# Fitting a helical minibinder to the loops of TsaE

Loops pose a mixed chemical problem for a binder. They present greasy side chains, charges and bare backbone close together, and covering the first can mean stripping water from the others. Such a site, with flanking helices, lies on the tRNA threonylcarbamoyladenosine biosynthesis protein TsaE from Clostridia.

Target sequence: MMITVASPEEMEKLGGRIAAMLKPGDCVFLMGDLGVGKSVLARAIARALGVEGAMPSPSFTLMIPHSGRIPVNHFDLYRLEEYGEFLAAGLDESIADDAVSLIEWPEIMEDKPVPRIEVRIERTQNENMRAVNIEFYGMEESERAHFGN

Starting minibinder, 94 residues: PKNVSIEERIEAIKIIVQLAKEEVKLDRLLQKVEENPDSEEFDGIEPADIEAKMAEKAKEANKLLKEYFPEFYDELINLPDPTAFEEAAKEALQ

Predicted complex (target, then binder):
């Protein structure tokens, strides 16, 4: 499913649309090059799940938990090179059944969580616009109908 | 394991801590820029450039961690902030 996002306000709305589909235990993979807006979308999703205040996300810190209407665990795997490091850090245990997991740079993951939403953000010819591809795994058609329209 | 002196490890701790602290500052700047897209205070400051600097610092810190603390990598890779890292790394050397 492909969407075009042309502003920070549209990114915030997209975050709200994604968050409306999420339940405790669900996972969101956020993919794309540096600077495309993965963290902007992650924070938009977290705000829609009731997270308030500043949401620091330096890449040095692998996972930051947030309290909200639904708890949110925000991961950034950029500095990891392989899945063995993810396991060594105990991060698999931080993908919790009682929280939504937002995972930036998930490409090293081998055992991918289900249910999950995969979001890929790409630059376009217009520097103000992003192409956002959204794919759903382990979600029923009735659950996806809300997002599609 | 490499023949790395304790002095070299102490210096690596200092560099890693500095890189992590610089990234924290860049993250704060990034969020201010993102929250104020029309502000003249941030003219010429691009979010993508800040993110690239943050990513470079995180990658360099991880490289140093692997090079100077390979036997403690599992203990040191997942610490919440630069202060926690510094304390754990110094304790590992005792």
């Amino acid at each position: 499913m492909m969407i075009t996002v042309a502003s920070p306000e549209e990114m915030e709305k997209l975050g709200g649309r994604i968050a409306a589909m999420l339940k405790p235990g669900d996972c969101v993979f956020l993919m794309g090059d540096l600077g495309v807006g993965k963290s902007v979308l992650a924070r938009a999703i977290a705000r829609a799940l009731g997270v308030e205040g500043a949401m620091p996300s330096p890449s040095f810190t692998l996972m930051i938990p947030h309290s909200g209407r639904i708890p949110v665990n925000h991961f950034d795997l950029y500095r990891l090179e392989e899945y063995g490091e993810f396991l060594a850090a105990g991060l698999d245990e931080s993908i919790a059944d009682d929280a939504v997991s937002l995972i930036e740079w998930p490409e090293i993951m081998e055992d991918k969580p289900v249910p999950r939403i995969e979001v890929r953000i790409e630059r376009t010819q217009n520097e103000n616009m992003r192409a956002v591809n959204i794919e759903f795994y382990g979600m029923e058609e009735s659950e996806r109908a809300h997002f599609g329209n | 394991p490499k023949n790395v002196s304790i002095e070299e490890r102490i210096e690596a701790i200092k560099i890693i801590v500095q890189l992590a602290k610089e990234e924290v500052k860049l993250d704060r700047l990034l969020q201010k820029v993102e929250e104020n897209p029309d502000s003249e205070e941030f003219d010429g400051i691009e979010p993508a450039d800040i993110e690239a600097k943050m990513a470079e610092k995180a990658k360099e810190a991880n490289k140093l961690l692997k090079e100077y603390f390979p036997e403690f990598y599992d203990e040191l890779i997942n610490l919440p902030d630069p202060t926690a890292f510094e304390e754990a790394a110094k304790e590992a050397l005792q």

The binder's first helix runs past the target's Arg43 and Phe60, its second lies along the target's Leu34, Tyr78 and Arg79, and its third meets the target's Glu85, Ala88 and Ala89. Every structure and binding effect described here comes from prediction rather than experiment. Each variant is built from, and compared with, the current lead, initially the starting design.

## E34L, A48M and K59R

Together, E34L, A48M and K59R are expected to reduce affinity sharply. The binder's Glu34 forms a salt bridge with the target's Arg43, which leucine only grazes. The binder's Met48 settles against target Gly35, and its Arg59 hydrogen-bonds to the backbone of target Tyr78. These gains may not repay the lost charge pair, though the three effects cannot be separated.

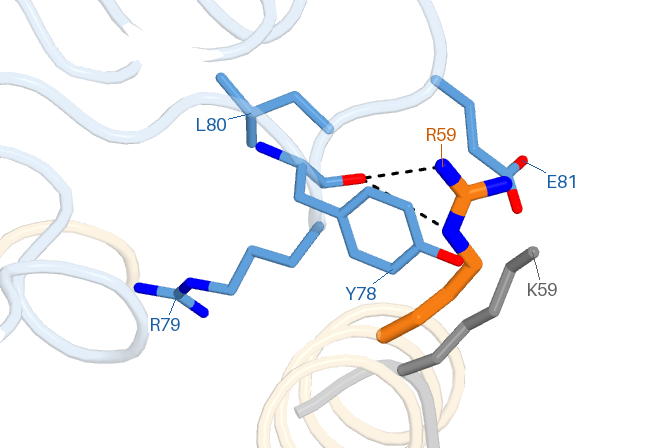
K59R near target Tyr78 and Arg79, with the old side chain gray, the new one orange and target residues blue. Here and below, any dashes link polar atoms that lie close in one sampled model; some don't hold up in repeat predictions, and the text doesn't count them.

## P80N

With P80N, in the loop after the third helix, predicted affinity decreases. Asparagine keeps the backbone hydrogen bond to target Thr61 and adds packing there, but nearby binder residues lose packing on the target's Leu62, Leu80 and Glu85. Proline's rigid ring may help hold this stretch in place.

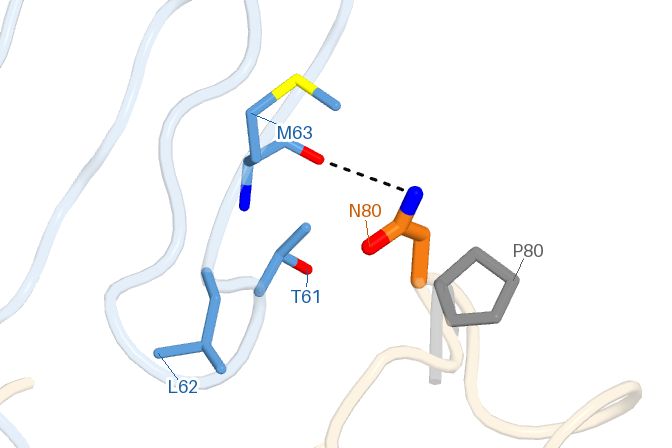
P80N beside target Thr61, Leu62 and Met63.

## A55Y

A55Y, on the second helix, is predicted to boost binding. Alanine touches only the target's Leu34 and Tyr78. Tyrosine extends the packing to target Ser59, Asp76 and Trp105, and hydrogen-bonds to the last two. It appears to fill vacant space with a ring suited to the hydrophobic walls and a hydroxyl suited to the polar groups. This variant becomes the current lead.

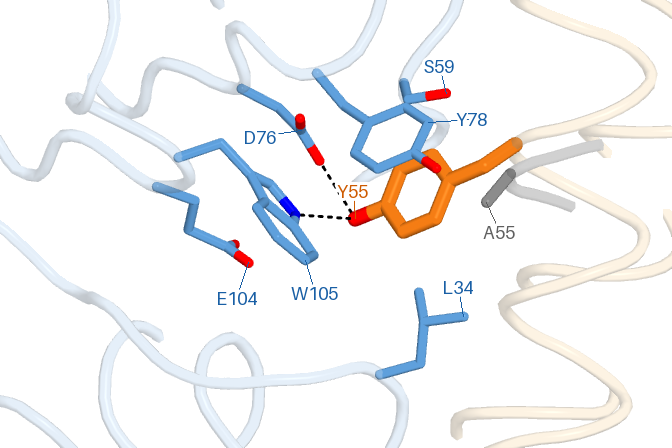
A55Y among target Leu34, Asp76, Tyr78 and Trp105.

## E34R

The charge reversal E34R, on the first helix, is computed to be unfavorable. Arginine still lies against target Val40 and finds a hydrogen bond to target Ser39, but it puts a positive charge beside the target's Arg43. Trading attraction for repulsion is the likely cost.

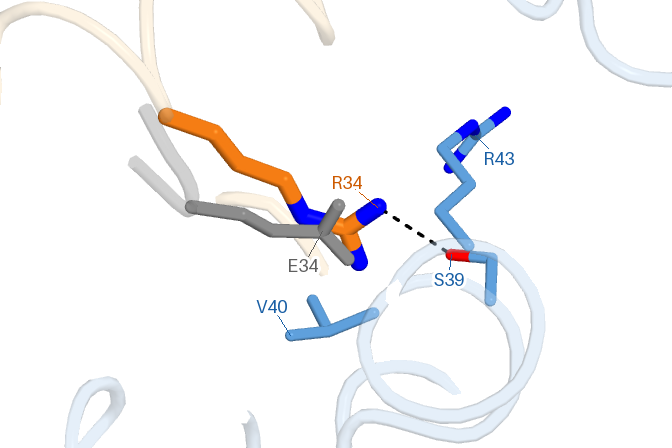
E34R with target Ser39, Val40 and Arg43.

## E34K, Y55I and K59V

The combination of E34K, Y55I and K59V comes out far behind in the prediction. No reliable bound arrangement emerges, so the new contacts are unknown. Plausibly, lysine repels the target's Arg43, while isoleucine and valine, short and branched near the backbone, reach less far and suit the second helix poorly.

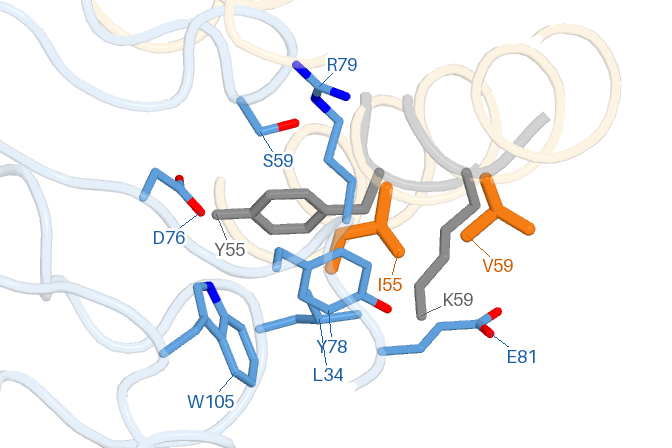
Y55I and K59V, laid onto the earlier design's pose, near target Tyr78, Arg79 and Trp105.

## Q31M and L79V

Q31M with L79V leaves predicted affinity essentially unchanged. On the first helix, Gln31 rests against the target's Arg43 and hydrogen-bonds to the backbone of target Met55, whereas the new methionine leans on target Pro56. Binder loop position 79 merely brushes target Thr61 with either side chain. Nonpolar contact may roughly replace polar contact here, and neither mutation is kept.

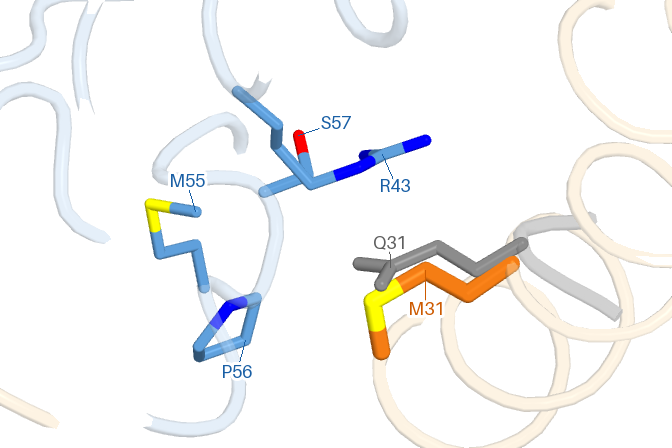
Q31M near target Arg43, Met55 and Pro56.

## E34F, P37G and Y55F

Predicted affinity decreases when E34F, P37G and Y55F are combined. The binder's Phe34 covers target Gly37 and Val40 but cannot form the salt bridge, and glycine gives up the loop proline's contact with target Pro8. The binder's Phe55 retains most of tyrosine's packing without its hydrogen bonds. Any of these losses could contribute.

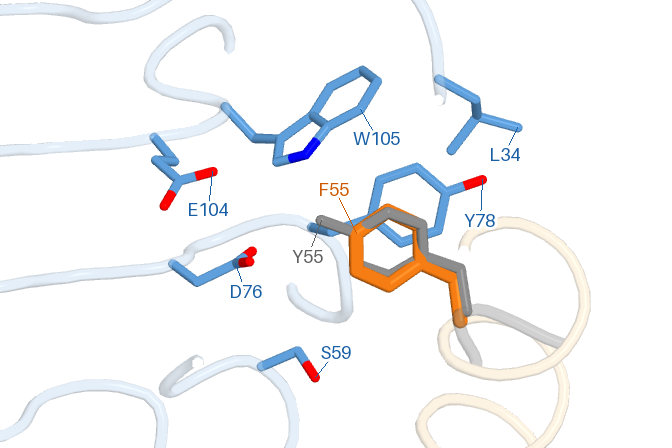
Y55F among target Leu34, Ser59, Tyr78 and Trp105.

## K59N

K59N, on the second helix, is expected to reduce affinity. Lysine lies along the target's Tyr78 and Arg79, which the shorter asparagine scarcely reaches. The binder's Ala58 and Asn62 also lose contacts with that arginine. Lysine's long hydrocarbon stem probably serves as a packing surface.

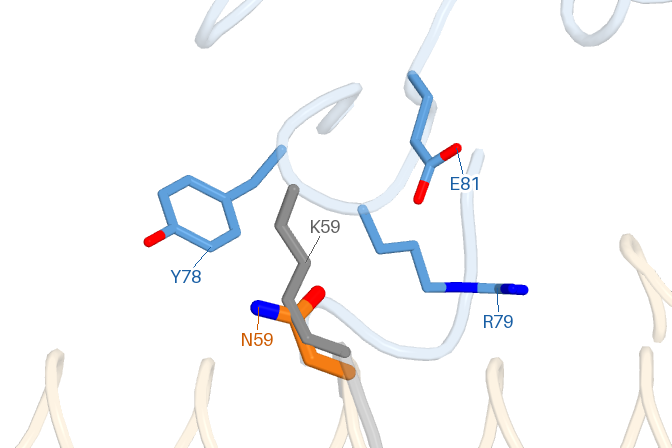
K59N beside target Tyr78, Arg79 and Glu81.

## Y55F

On its own, Y55F is predicted to diminish binding. Removing the hydroxyl ends the hydrogen bonds to target Asp76 and Trp105, and this time the ring packs only against target Tyr78. The hydroxyl seems to help seat a rigid aromatic ring in this pocket, although other side-chain shapes need not depend on one.

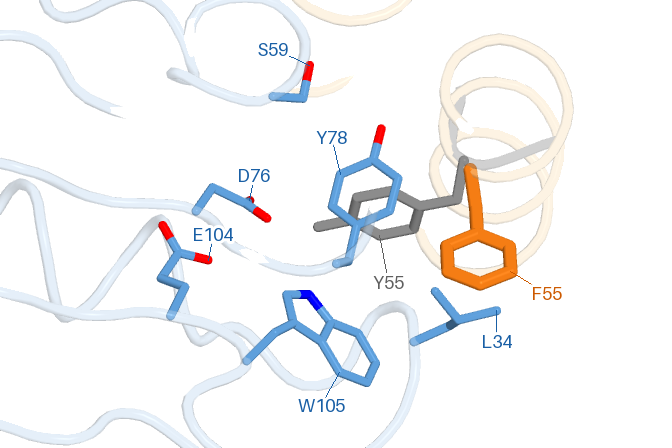
Y55F with target Asp76, Tyr78 and Trp105.

## Q31E and Y55E

The paired mutations Q31E and Y55E are computed to be strongly unfavorable. The binder's Glu31 holds no lasting contact, even though the glutamine it replaces touches the target's Arg43. Its Glu55 keeps only the packing on target Tyr78 and brings negative charge close to target Asp76. Repulsion within a partly hydrophobic pocket is a likely contributor.

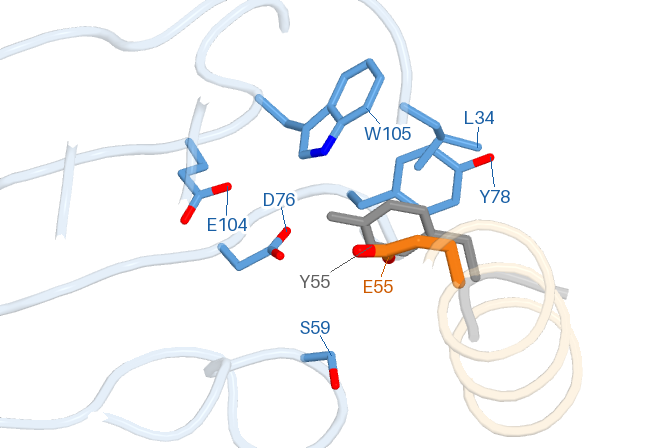
Y55E near target Asp76, Tyr78 and Trp105.

## N62H, I77L and D81S

N62H, I77L and D81S together are expected to enhance affinity. On the second helix, histidine keeps asparagine's hydrogen bond to the target's Arg79 side chain and exchanges one to its backbone for one to target Glu85. Able to both donate and accept, the ring suits these oppositely charged partners. On the third helix, Leu77 preserves isoleucine's contacts with target Leu62, Arg79 and Ala89, while the binder's loop residue Ser81 just skims target Thr61. Credit cannot be divided, and all three mutations enter the current lead.

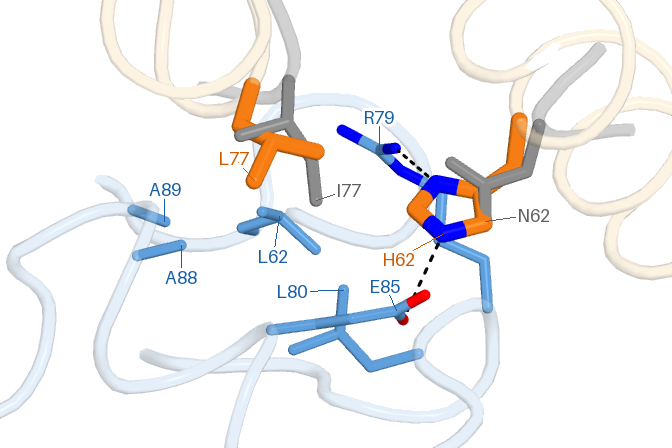
I77L and N62H with target Leu62, Arg79, Glu85 and Ala89.

## A58D and H62W

With A58D and H62W, both on the second helix, the design comes out behind in the prediction. Aspartate hydrogen-bonds to target Ser59, and tryptophan to the backbone of target Phe60, but histidine's bonds to target Arg79 and Glu85 disappear. The binder's Ile16 and Ala61 also lose their hold on target Phe60, and its Lys66 loses a salt bridge with target Glu81. The larger side chains appear to displace established contacts.

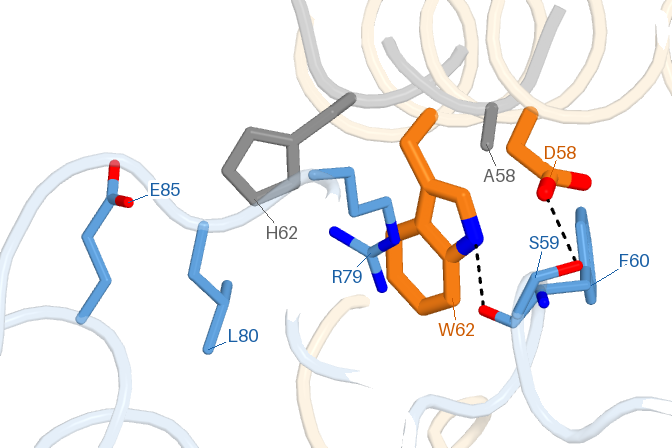
H62W and A58D near target Ser59, Phe60, Arg79 and Glu85.

## E34A and L79E

For E34A with L79E, predicted affinity decreases steeply. Alanine cannot pair with the target's Arg43, and the new loop glutamate finds no stable partner. The binder's Ile16 and Ala20 come away from target Phe60, which meets the second helix more instead. Losing the salt bridge may let the first helix shift, though the loop mutation could share the blame.

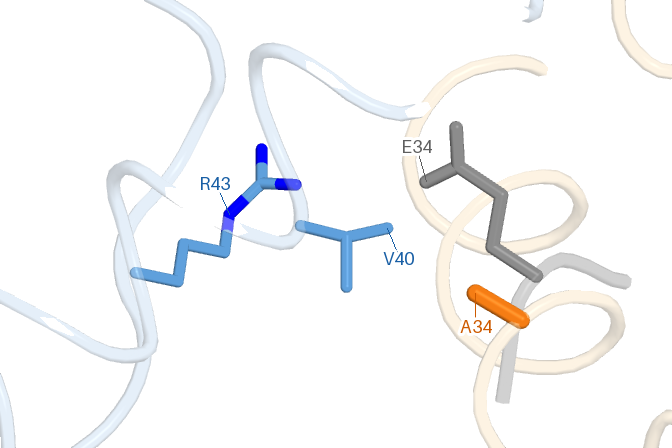
E34A beside target Val40 and Arg43.

## E34G, K59R and L77E

The set E34G, K59R and L77E is predicted to diminish binding. Glycine abandons the contacts with target Val40 and Arg43. The binder's Glu77 still touches target Ala89 but loses leucine's packing on target Leu62 and its backbone hydrogen bond to target Arg79, suggesting that charge suits this nonpolar patch poorly. The binder's Arg59 again bonds to the backbone of target Tyr78, but with Glu34 also removed both times, its own worth remains unknown.

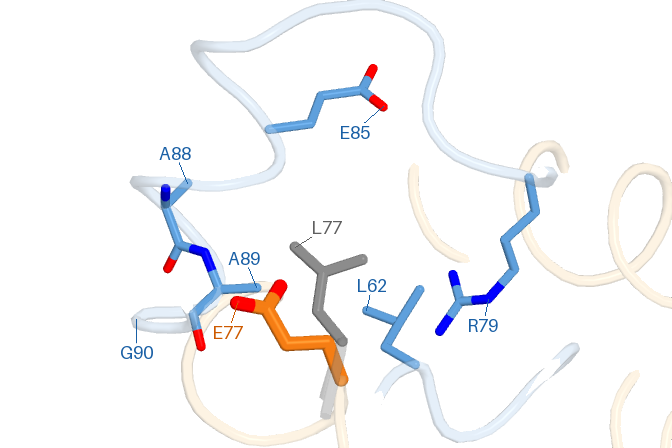
L77E among target Leu62, Arg79 and Ala89.

## M54E, Y55D and K59E

Introducing M54E, Y55D and K59E is expected to reduce affinity greatly. The prediction settles on no trustworthy complex, so contacts offer no explanation. Clustered acids on the second helix would probably repel each other and the target's Asp76, while sacrificing the packing supplied by tyrosine and lysine.

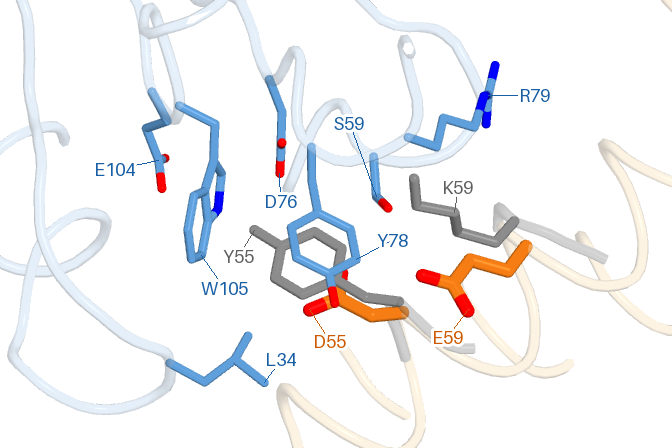
Y55D and K59E near target Asp76, Tyr78 and Arg79.

## Y55M and Y73F

Y55M with Y73F comes out ahead in the prediction. Methionine packs against the target's Leu34, Tyr78 and Trp105 without tyrosine's hydrogen bonds. On the third helix, Phe73 stays against target Glu85 but no longer hydrogen-bonds to it. Elsewhere, the binder's Asp27 gains a hydrogen bond to target Ser57, its Asn78 packs on target Leu62, and its Phe85 reaches target Phe60. Flexible methionine may fit the pocket in a way phenylalanine cannot, letting the interface settle, but neither mutation is tested alone. Both are kept.

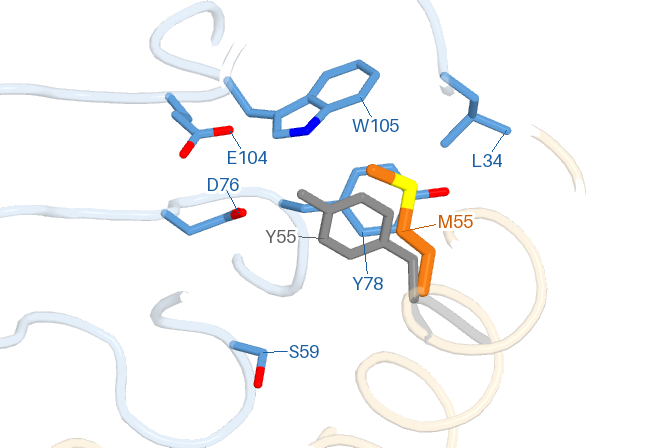
Y55M among target Leu34, Tyr78 and Trp105.

## The resulting design

This last variant is the best overall, with predicted binding far stronger than the starting design's and a confidently modelled interface. Relative to the start, it carries A55M, N62H, Y73F, I77L and D81S.

Final sequence: PKNVSIEERIEAIKIIVQLAKEEVKLDRLLQKVEENPDSEEFDGIEPADIEAKMMEKAKEAHKLLKEYFPEFFDELLNLPSPTAFEEAAKEALQ

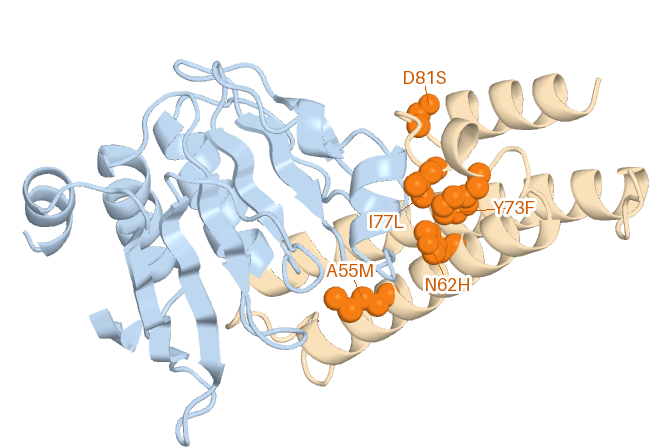
The final complex, with the target pale blue, the binder pale orange and side chains that differ from the start as orange spheres.

## What this target wants from a binder

The predictions favor a large side chain at binder position 55 that reaches the target's Leu34, Tyr78 and Trp105. Tyrosine serves, as does methionine in the company of Phe73, so hydrogen bonding there appears optional. Phenylalanine does less well than tyrosine, and both variants with an acid here, near target Asp76, fare very poorly.

They also favor glutamate at binder position 34, opposite the target's Arg43. Every variant replacing it falls behind, although only the change to arginine is tested alone. Binder position 59 appears to need a long side chain such as lysine along target Tyr78 and Arg79, and position 80 prefers proline to asparagine.

With less direct evidence, the predictions support histidine at binder position 62, between target Arg79 and Glu85, and a hydrophobic residue at 77, against target Leu62 and Ala89. The binder's Ile16, Ala20, Ala61 and Phe85, never mutated, form a nonpolar cradle for target Phe60. The changes to avoid are those that crowd this cradle, set like charges together, or give up an existing salt bridge for a little extra packing.